# Nanobody binder design against toxin YoeB

The starting design is a 119-residue nanobody (VHH) that rests its CDR1 and CDR2 loops against two helices and a neighboring strand of toxin YoeB from the Patescibacteria group. All structures and binding outcomes here come from computation, not from experiment.

Target sequence: MELRFTTSFEAEHKKITRGNDPLKRKIKKQLRLLLANINHPSLRLHKLASGLFWSISIDKSVRALIIIEKEWIYVYHIGKHEDVY

Starting design: EVQLVESGGGVVQPGGSLRLSCAASGFAFSLADLYWYRQAAGIERELIASIDYFDTPKYVDSVKGRFTISRDNSENTMYLQMNSLRAEDTGLYYCATYVPRGPRGILVWGQGTLVTVSS

Computed backbone of the complex, before any changes:
């Protein structure tokens, strides 16, 4: 199981982490947890109503949207809670 | 445009050291998995080292313990520290990465930097 980042995630990541190295580290930490144990409580994993994305928690205000495939987890979006739902 | 520019190659005696650099631009460097390949005369390119998004290095057996891959996300630069060089390390060294084009991305690499280990 490995990660793939989409171009939309890359752009959003650059924007949200500008001048915010702690957030860069927290994103990396949560993505490491996702690969190690997708059921880890800090991820607060849940499927969105649209049925396409799962959401994971980065911190209190920031979430990432993912698609889970057999060999890959695609990280599509990242942003503040109100911006990604 | 994705660009990868290798540098730091040269002529060195067996047992010597070189540090290769790969200057990168045109992609999200800090999110990328990065690779070093080498090509000796008459042989296909071989992957020798990689470093993933989590900064986890991997090496082929022939270089393990002698070569160290690293990266500096603040400088968009990857490195290969090569110690205890041997004649069989002679070759053209390429850095490479996947870029997101289509569902799986494509592998992109630079022009290479020549390493010659001569006694």
């Amino acid at each position: 199981m490995e990660l793939r980042f989409t171009t939309s995630f890359e752009a959003e990541h650059k924007k949200i982490t500008r001048g915010n190295d702690p957030l860069k580290r927290k994103i990396k930490k949560q993505l490491r947890l996702l690969l190690a144990n997708i059921n880890h409580p800090s991820l607060r994993l849940h499927k969105l109503a649209s049925g396409l994305f799962w959401s994971i928690s980065i911190d209190k205000s920031v979430r990432a949207l993912i698609i889970i495939e057999k060999e890959w987890i695609y990280v599509y979006h990242i942003g503040k809670h109100e911006d990604v739902y | 445009e994705v660009q990868l520019v290798e540098s730091g190659g040269g002529v060195v005696q067996p047992g010597g050291s070189l540090r290769l650099s790969c200057a990168a631009s045109g992609f999200a460097f800090s999110l990328a998995d990065l690779y070093w390949y080498r090509q000796a005369a008459g042989i296909e390119r071989e992957l020798i080292a990689s470093i993933d998004y989590f900064d986890t290095p991997k090496y082929v057996d022939s270089v393990k313990g002698r070569f160290t891959i690293s990266r500096d996300n603040s400088e968009n630069t990857m490195y290969l520290q090569m110690n205890s060089l041997r004649a069989e390390d002679t070759g053209l060294y390429y850095c490479a990465t996947y870029v997101p084009r289509g569902p799986r991305g494509i592998l992109v690499w630079g022009q290479g930097t020549l390493v010659t280990v001569s006694s």

Numbering is sequential along each chain, not by an antibody scheme. In CDR1, binder A28 lies against target E10, and binder L31 against target F5, F9, E10 and H13. In CDR2, binder Y53 contacts target F5, K28 and L31, binder F54 covers target L3, K28, L31, R32 and L35, and binder D55 forms a salt bridge with target K28. Each trial edits the working design, the best one so far.

Trial 1. With P103R, the design ranks about the same. The CDR3 proline only grazes target Y74, whereas arginine reaches a salt bridge with target E69. That charge pair brings no clear benefit here, and the edit is not kept.

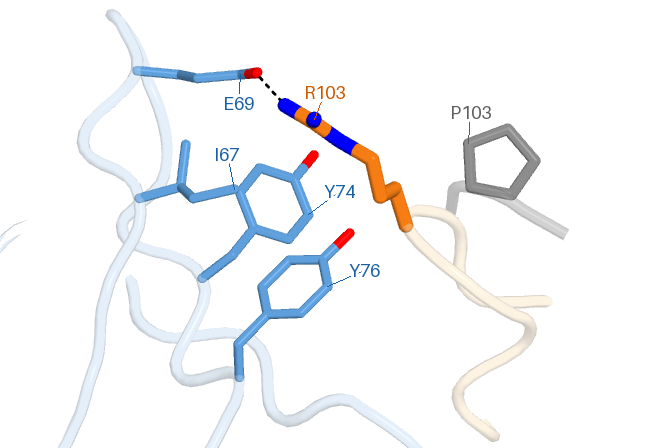
P103R near target E69, Y74 and Y76, with the old side chain gray, the new one orange and target residues blue. Here and below, any dashes link polar atoms that lie close in one sampled model; the text goes by what most predictions agree on, which may be fewer bonds.

Trial 2. A28K with Y53F ranks far lower. The binder has no reliable placement, so the new contacts are unknown. One edit puts a long, positive side chain where alanine meets target E10; the other removes the hydroxyl from the ring beside target F5 and K28. Either could be responsible, and both are dropped.

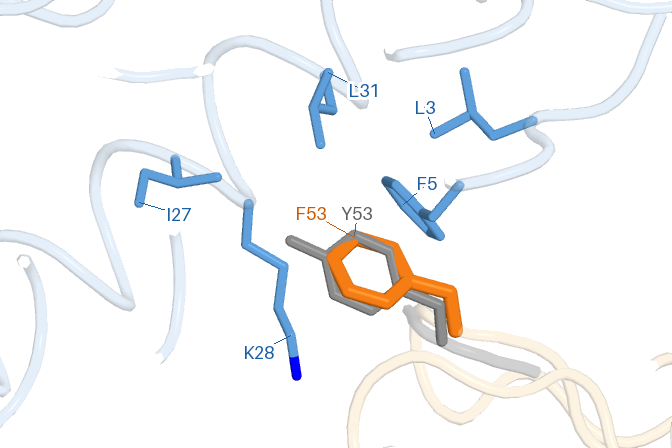
Y53F beside target F5, K28 and L31.

Trial 3. L31T, Y53F and P100G make the design far less likely to bind, by the model. No dependable complex emerges. Threonine offers less nonpolar surface than leucine to target F5 and F9, position 53 again lacks its hydroxyl, and glycine may loosen CDR3 where proline skims target F5, T7 and E10. These possible costs cannot be separated, and the working design stands.

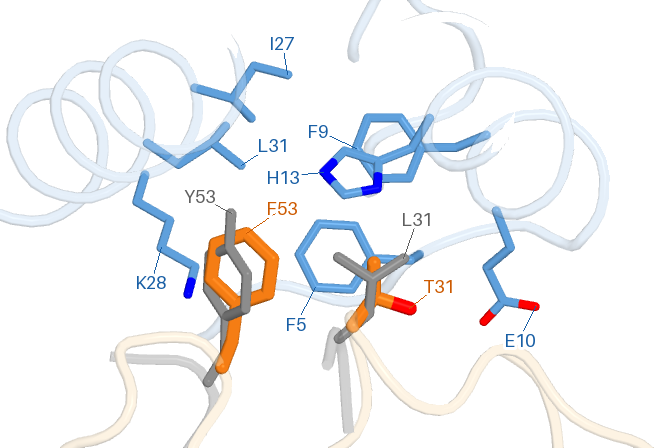
Y53F and L31T among target F5, F9, H13 and K28.

Trial 4. Y53H alone ranks far lower and is discarded. Tyrosine rests on target F5, K28 and L31, while the histidine variant cannot be placed with confidence. A smaller, more polar ring probably covers this mostly nonpolar patch poorly.

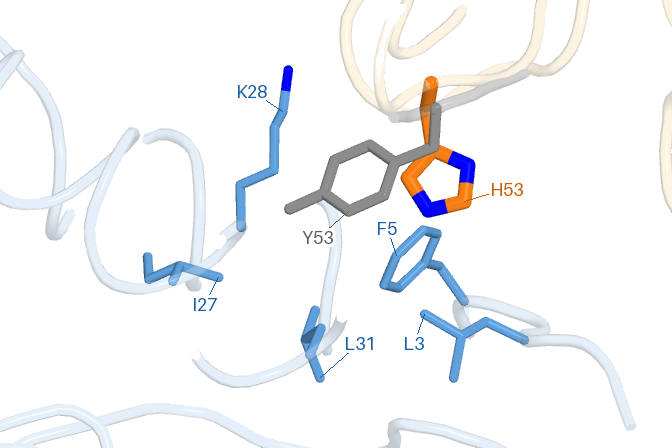
Y53H overlaid on the earlier design's pose, with target F5, K28 and L31.

Trial 5. Y53V, T56S and R104K together rank far below the working design, which stays. How this variant sits is uncertain. Binder T56 has no lasting contact to lose and binder R104 only brushes target R4, so the likeliest cause is the exchange of a large interface ring for a short, branched valine.

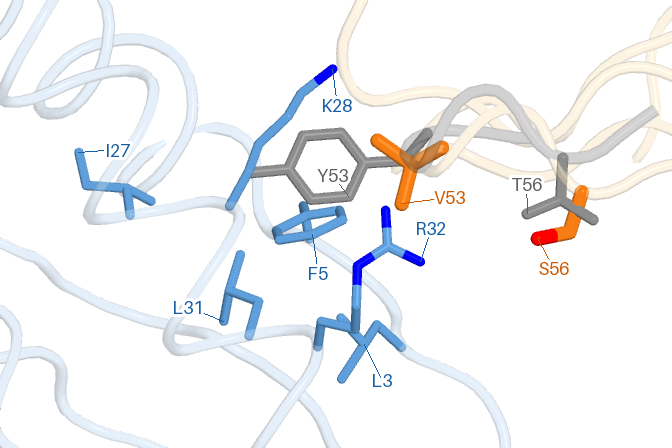
Y53V and T56S with target F5, K28, L31 and R32.

Trial 6. The combination of Y53L, D55E and I106V ranks far lower and is set aside. The model settles on no clear arrangement. Leucine removes the aromatic ring, glutamate lengthens the acid that pairs with target K28, and valine trims a residue with no regular target contact. The two CDR2 edits are the more plausible causes.

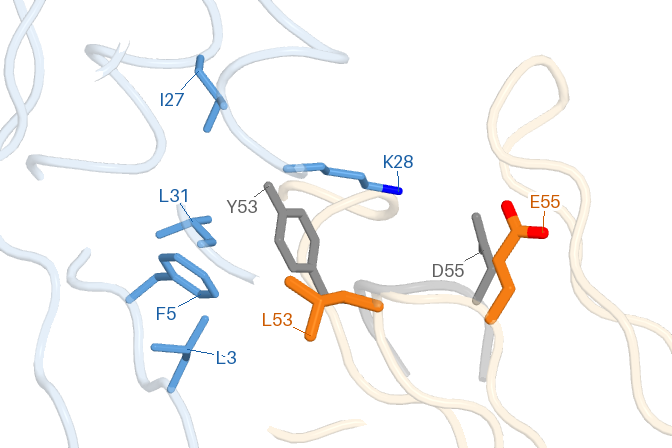
Y53L and D55E near target F5, K28 and L31.

Trial 7. With A28K, Y53V and F54Y, binding is far less likely, by the model. There is no trustworthy complex to inspect. The edits alter the contact with target E10 and both rings that lie on target K28 and L31, so no single one can be blamed. None is kept.

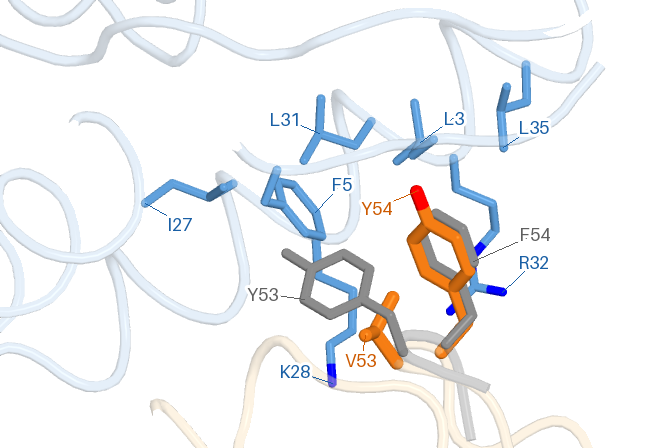
F54Y and Y53V superimposed on the earlier design's pose, with target F5, K28, L31, R32 and L35.

Trial 8. P57T with G105S leaves the ranking essentially level. Binder position 57 makes no consistent contact as either residue. In CDR3, serine just reaches target R4, which glycine does not, but so light a touch seems to add little. The working design is unchanged.

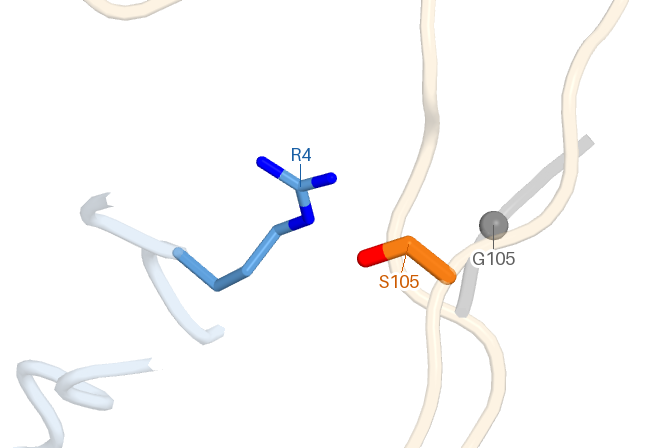
G105S beside target R4.

Trial 9. L31Y ranks far lower and is dropped. The binder's leucine fits among target F5, F9, E10 and H13, whereas the tyrosine variant finds no convincing position. The site probably lacks room for a longer, rigid ring with a polar tip.

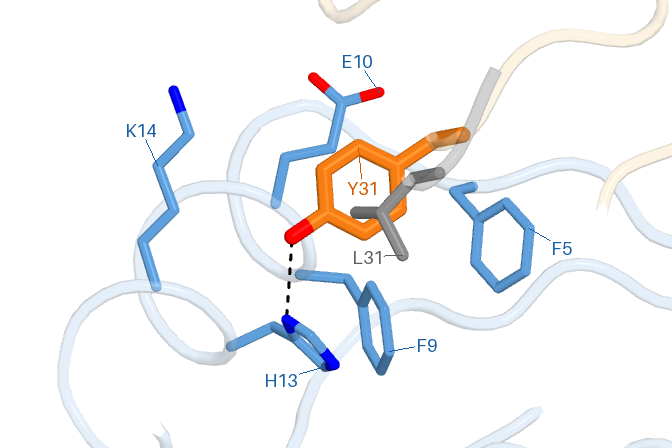
L31Y among target F5, F9, E10 and H13.

Trial 10. G105R ranks higher and enters the working design. Where glycine makes no stable contact, arginine lies against target R4. This brings like charges together, but arginines can stack their flat guanidinium groups, and the added packing may outweigh the repulsion.

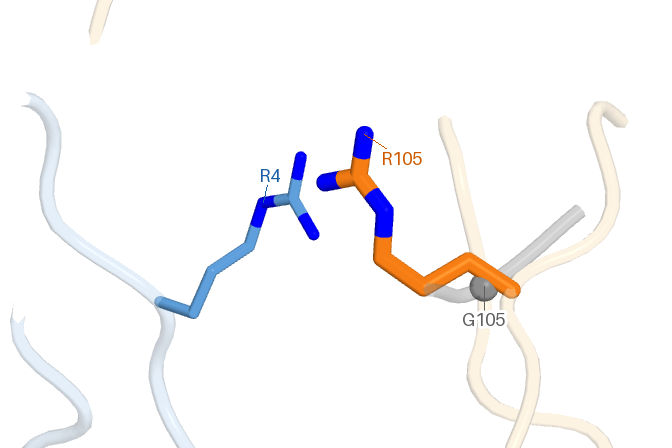
G105R next to target R4.

Trial 11. F54M plus R105H is far less likely to bind, by the model, and is not adopted. Its placement is unresolved. Flexible methionine replaces the ring that spans target L3, L31 and L35, and histidine shortens the side chain that meets target R4. Lost packing at either site could explain the drop.

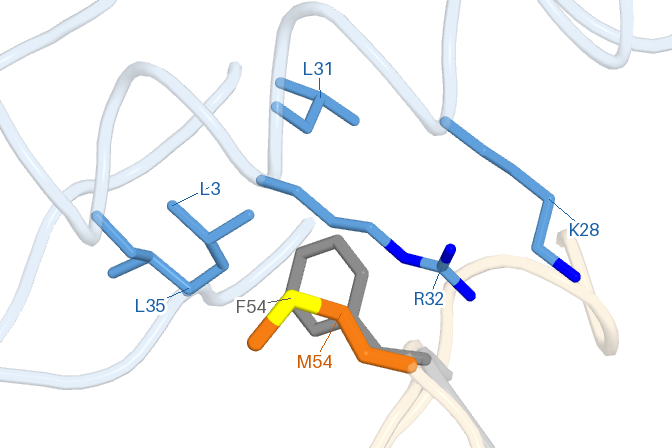
F54M with target L3, K28, L31, R32 and L35.

Trial 12. On its own, Y53L ranks far lower. Leucine keeps the backbone hydrogen bond to target K28 but loses tyrosine's packing, and the binder shifts. Binder A28 and L31 stop packing against target E10, and binder F54 leaves target L3. New backbone hydrogen bonds from binder A28 and S30, and a contact between binder P100 and target T6, do not compensate. The tyrosine appears to set the position of the whole interface, and it stays.

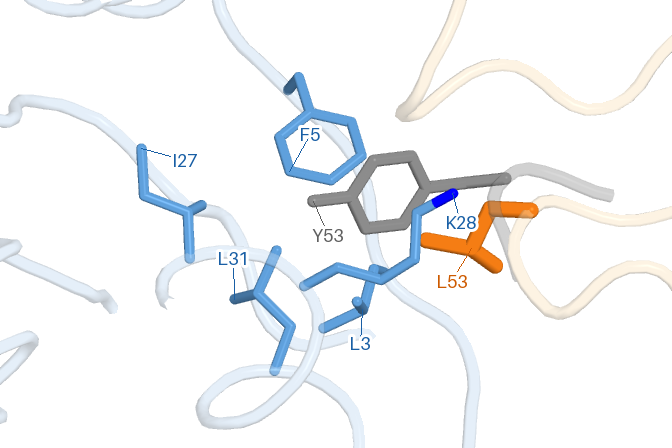
Y53L near target L3, F5, K28 and L31.

Trial 13. Y53Q puts the design far lower in the ranking and is discarded. No credible binding arrangement remains. Glutamine can form hydrogen bonds but, like histidine and leucine, presumably cannot replace tyrosine's broad face against target F5, K28 and L31.

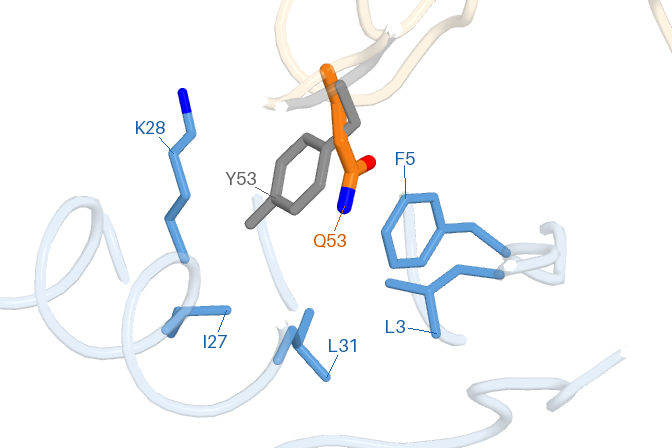
Y53Q laid over the earlier design's pose, with target F5, K28 and L31.

Trial 14. S30D and T56D make the design more likely to bind, by the model, and both are carried forward. Binder position 30 trades a faint touch on target H13 for a salt bridge with target K24. Position 56, previously unengaged, pairs with target R32, which also gains a hydrogen bond to the backbone of binder F54. Acids seem to suit this positively charged helix, though this trial does not separate their contributions.

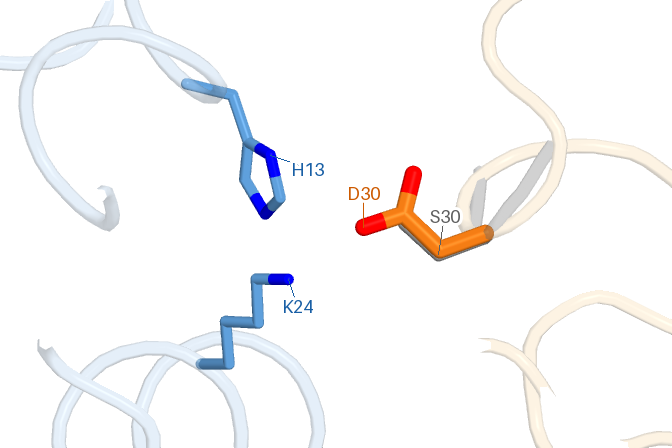
S30D with target H13 and K24.

Trial 15. A28N, P103R and L107E rank higher as a set and join the working design. Asparagine keeps alanine's packing on target E10 and adds hydrogen bonds to that residue's backbone and to target H13. Arginine, replacing a proline that now has no steady partner, forms a salt bridge with target E69, lies on target Y74 and Y76, and hydrogen-bonds to the latter. Position 107 has no regular contact before or after. Elsewhere, binder Y53 gains a hydrogen bond to the backbone of target K28, and binder P100 engages target T6 and T7. P103R alone is neutral in trial 1, so the gain may depend on the other edits or on the changed background.

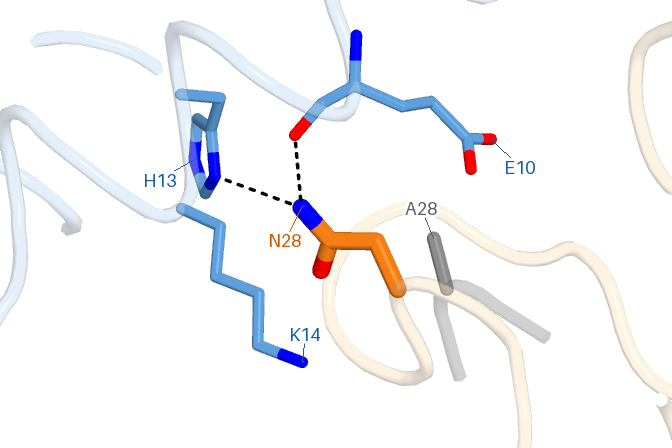
A28N beside target E10, H13 and K14.

Trial 16. F54Y with R103Y ranks far lower, and neither is kept. Tyrosine at 54 hydrogen-bonds to the backbone of target R32 but no longer packs against target L3 and L31. Tyrosine at 103 gives up arginine's contacts with target E69, Y74 and Y76. Hydrogen bonds from binder Y53 to the target K28 backbone and from binder G102 to target T7 also disappear. The added hydroxyl at 54 may draw the ring off its nonpolar seat, but either edit could be costly.

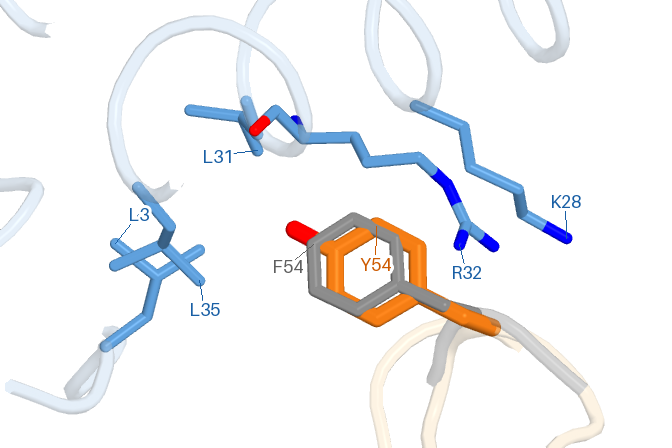
F54Y among target L3, K28, L31, R32 and L35.

Trial 17. R105Y ranks lower, so arginine stays. Tyrosine still lies on target R4, removes the like-charge pairing and adds a hydrogen bond to the backbone of target F5, a residue that binder P100 now packs against. These contacts look favorable and do not explain the result.

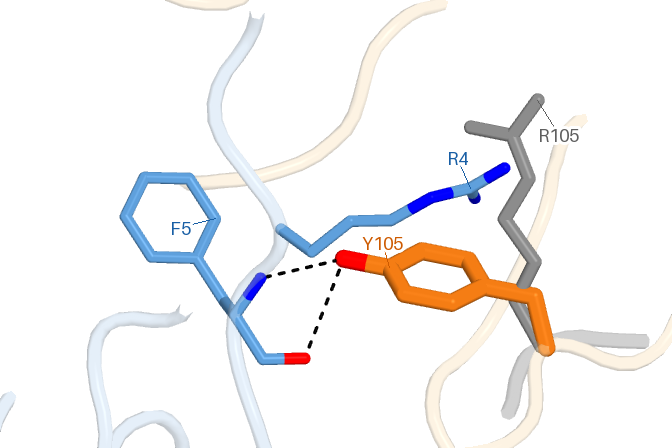
R105Y with target R4 and F5.

Trial 18. With R104D, the design is more likely to bind, by the model, and the edit is kept. Neither residue holds a steady target contact, and binder R103 loses its hydrogen bond to target Y76, so the contacts do not account for the gain. An acid between binder R103 and R105 may ease the crowding of positive charge near target R4.

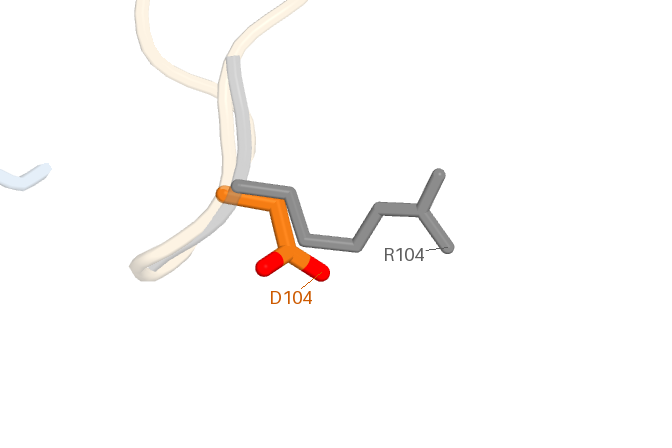
R104D, with no target residue close enough to draw.

Trial 19. The reversion D56T makes no appreciable difference to the ranking, and aspartate stays. Threonine loses the salt bridge with target R32, which therefore seems dispensable in this design. That hints that S30D matters more in trial 14, although S30D is never tried alone.

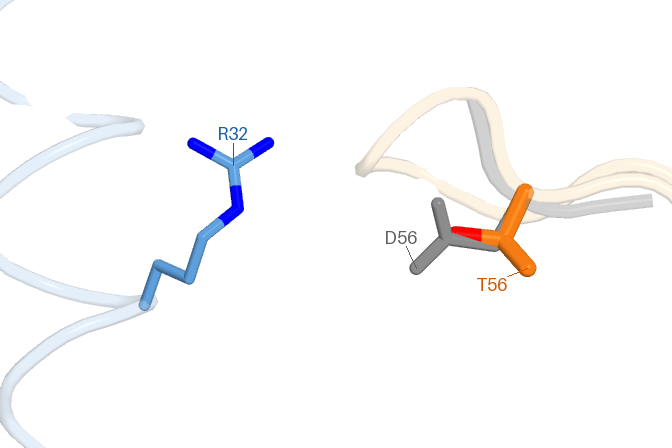
D56T near target R32.

The best design overall is the one from trial 18. It carries A28N, S30D, T56D, P103R, R104D, G105R and L107E, ranks far higher than the start, and has a confidently predicted interface.

Final design: EVQLVESGGGVVQPGGSLRLSCAASGFNFDLADLYWYRQAAGIERELIASIDYFDDPKYVDSVKGRFTISRDNSENTMYLQMNSLRAEDTGLYYCATYVPRGRDRIEVWGQGTLVTVSS

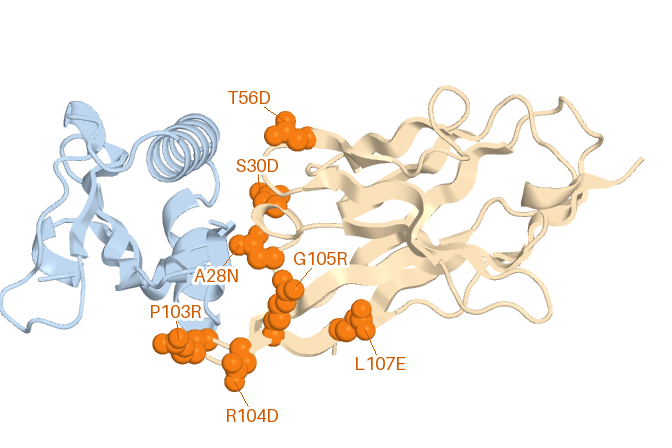
The final complex, with the target pale blue, the binder pale orange and the side chains that differ from the start as orange spheres.

The predictions favor a binder that keeps a closely fitted hydrophobic core: leucine at 31 against target F5 and F9, tyrosine at 53 against target F5, K28 and L31, and phenylalanine at 54 against target L3, L31 and L35. Single edits argue against tyrosine at 31 and against histidine, leucine or glutamine at 53. The case for binder F54, and for the hydroxyl of binder Y53, is less direct, because the edits that probe them always come with others.

Around that core, the predictions favor polar side chains matched to the target surface: asparagine at binder position 28 for target E10 and H13, and aspartates at 30 and 55 for target K24 and K28, with the acid at 56 optional. In CDR3, the favored pattern is arginine at 103 toward target E69, Y74 and Y76, aspartate at 104, and arginine rather than tyrosine at 105 against target R4. An extra salt bridge or hydrogen bond does not by itself ensure better predicted binding, and the main thing to avoid is giving up core packing to get one.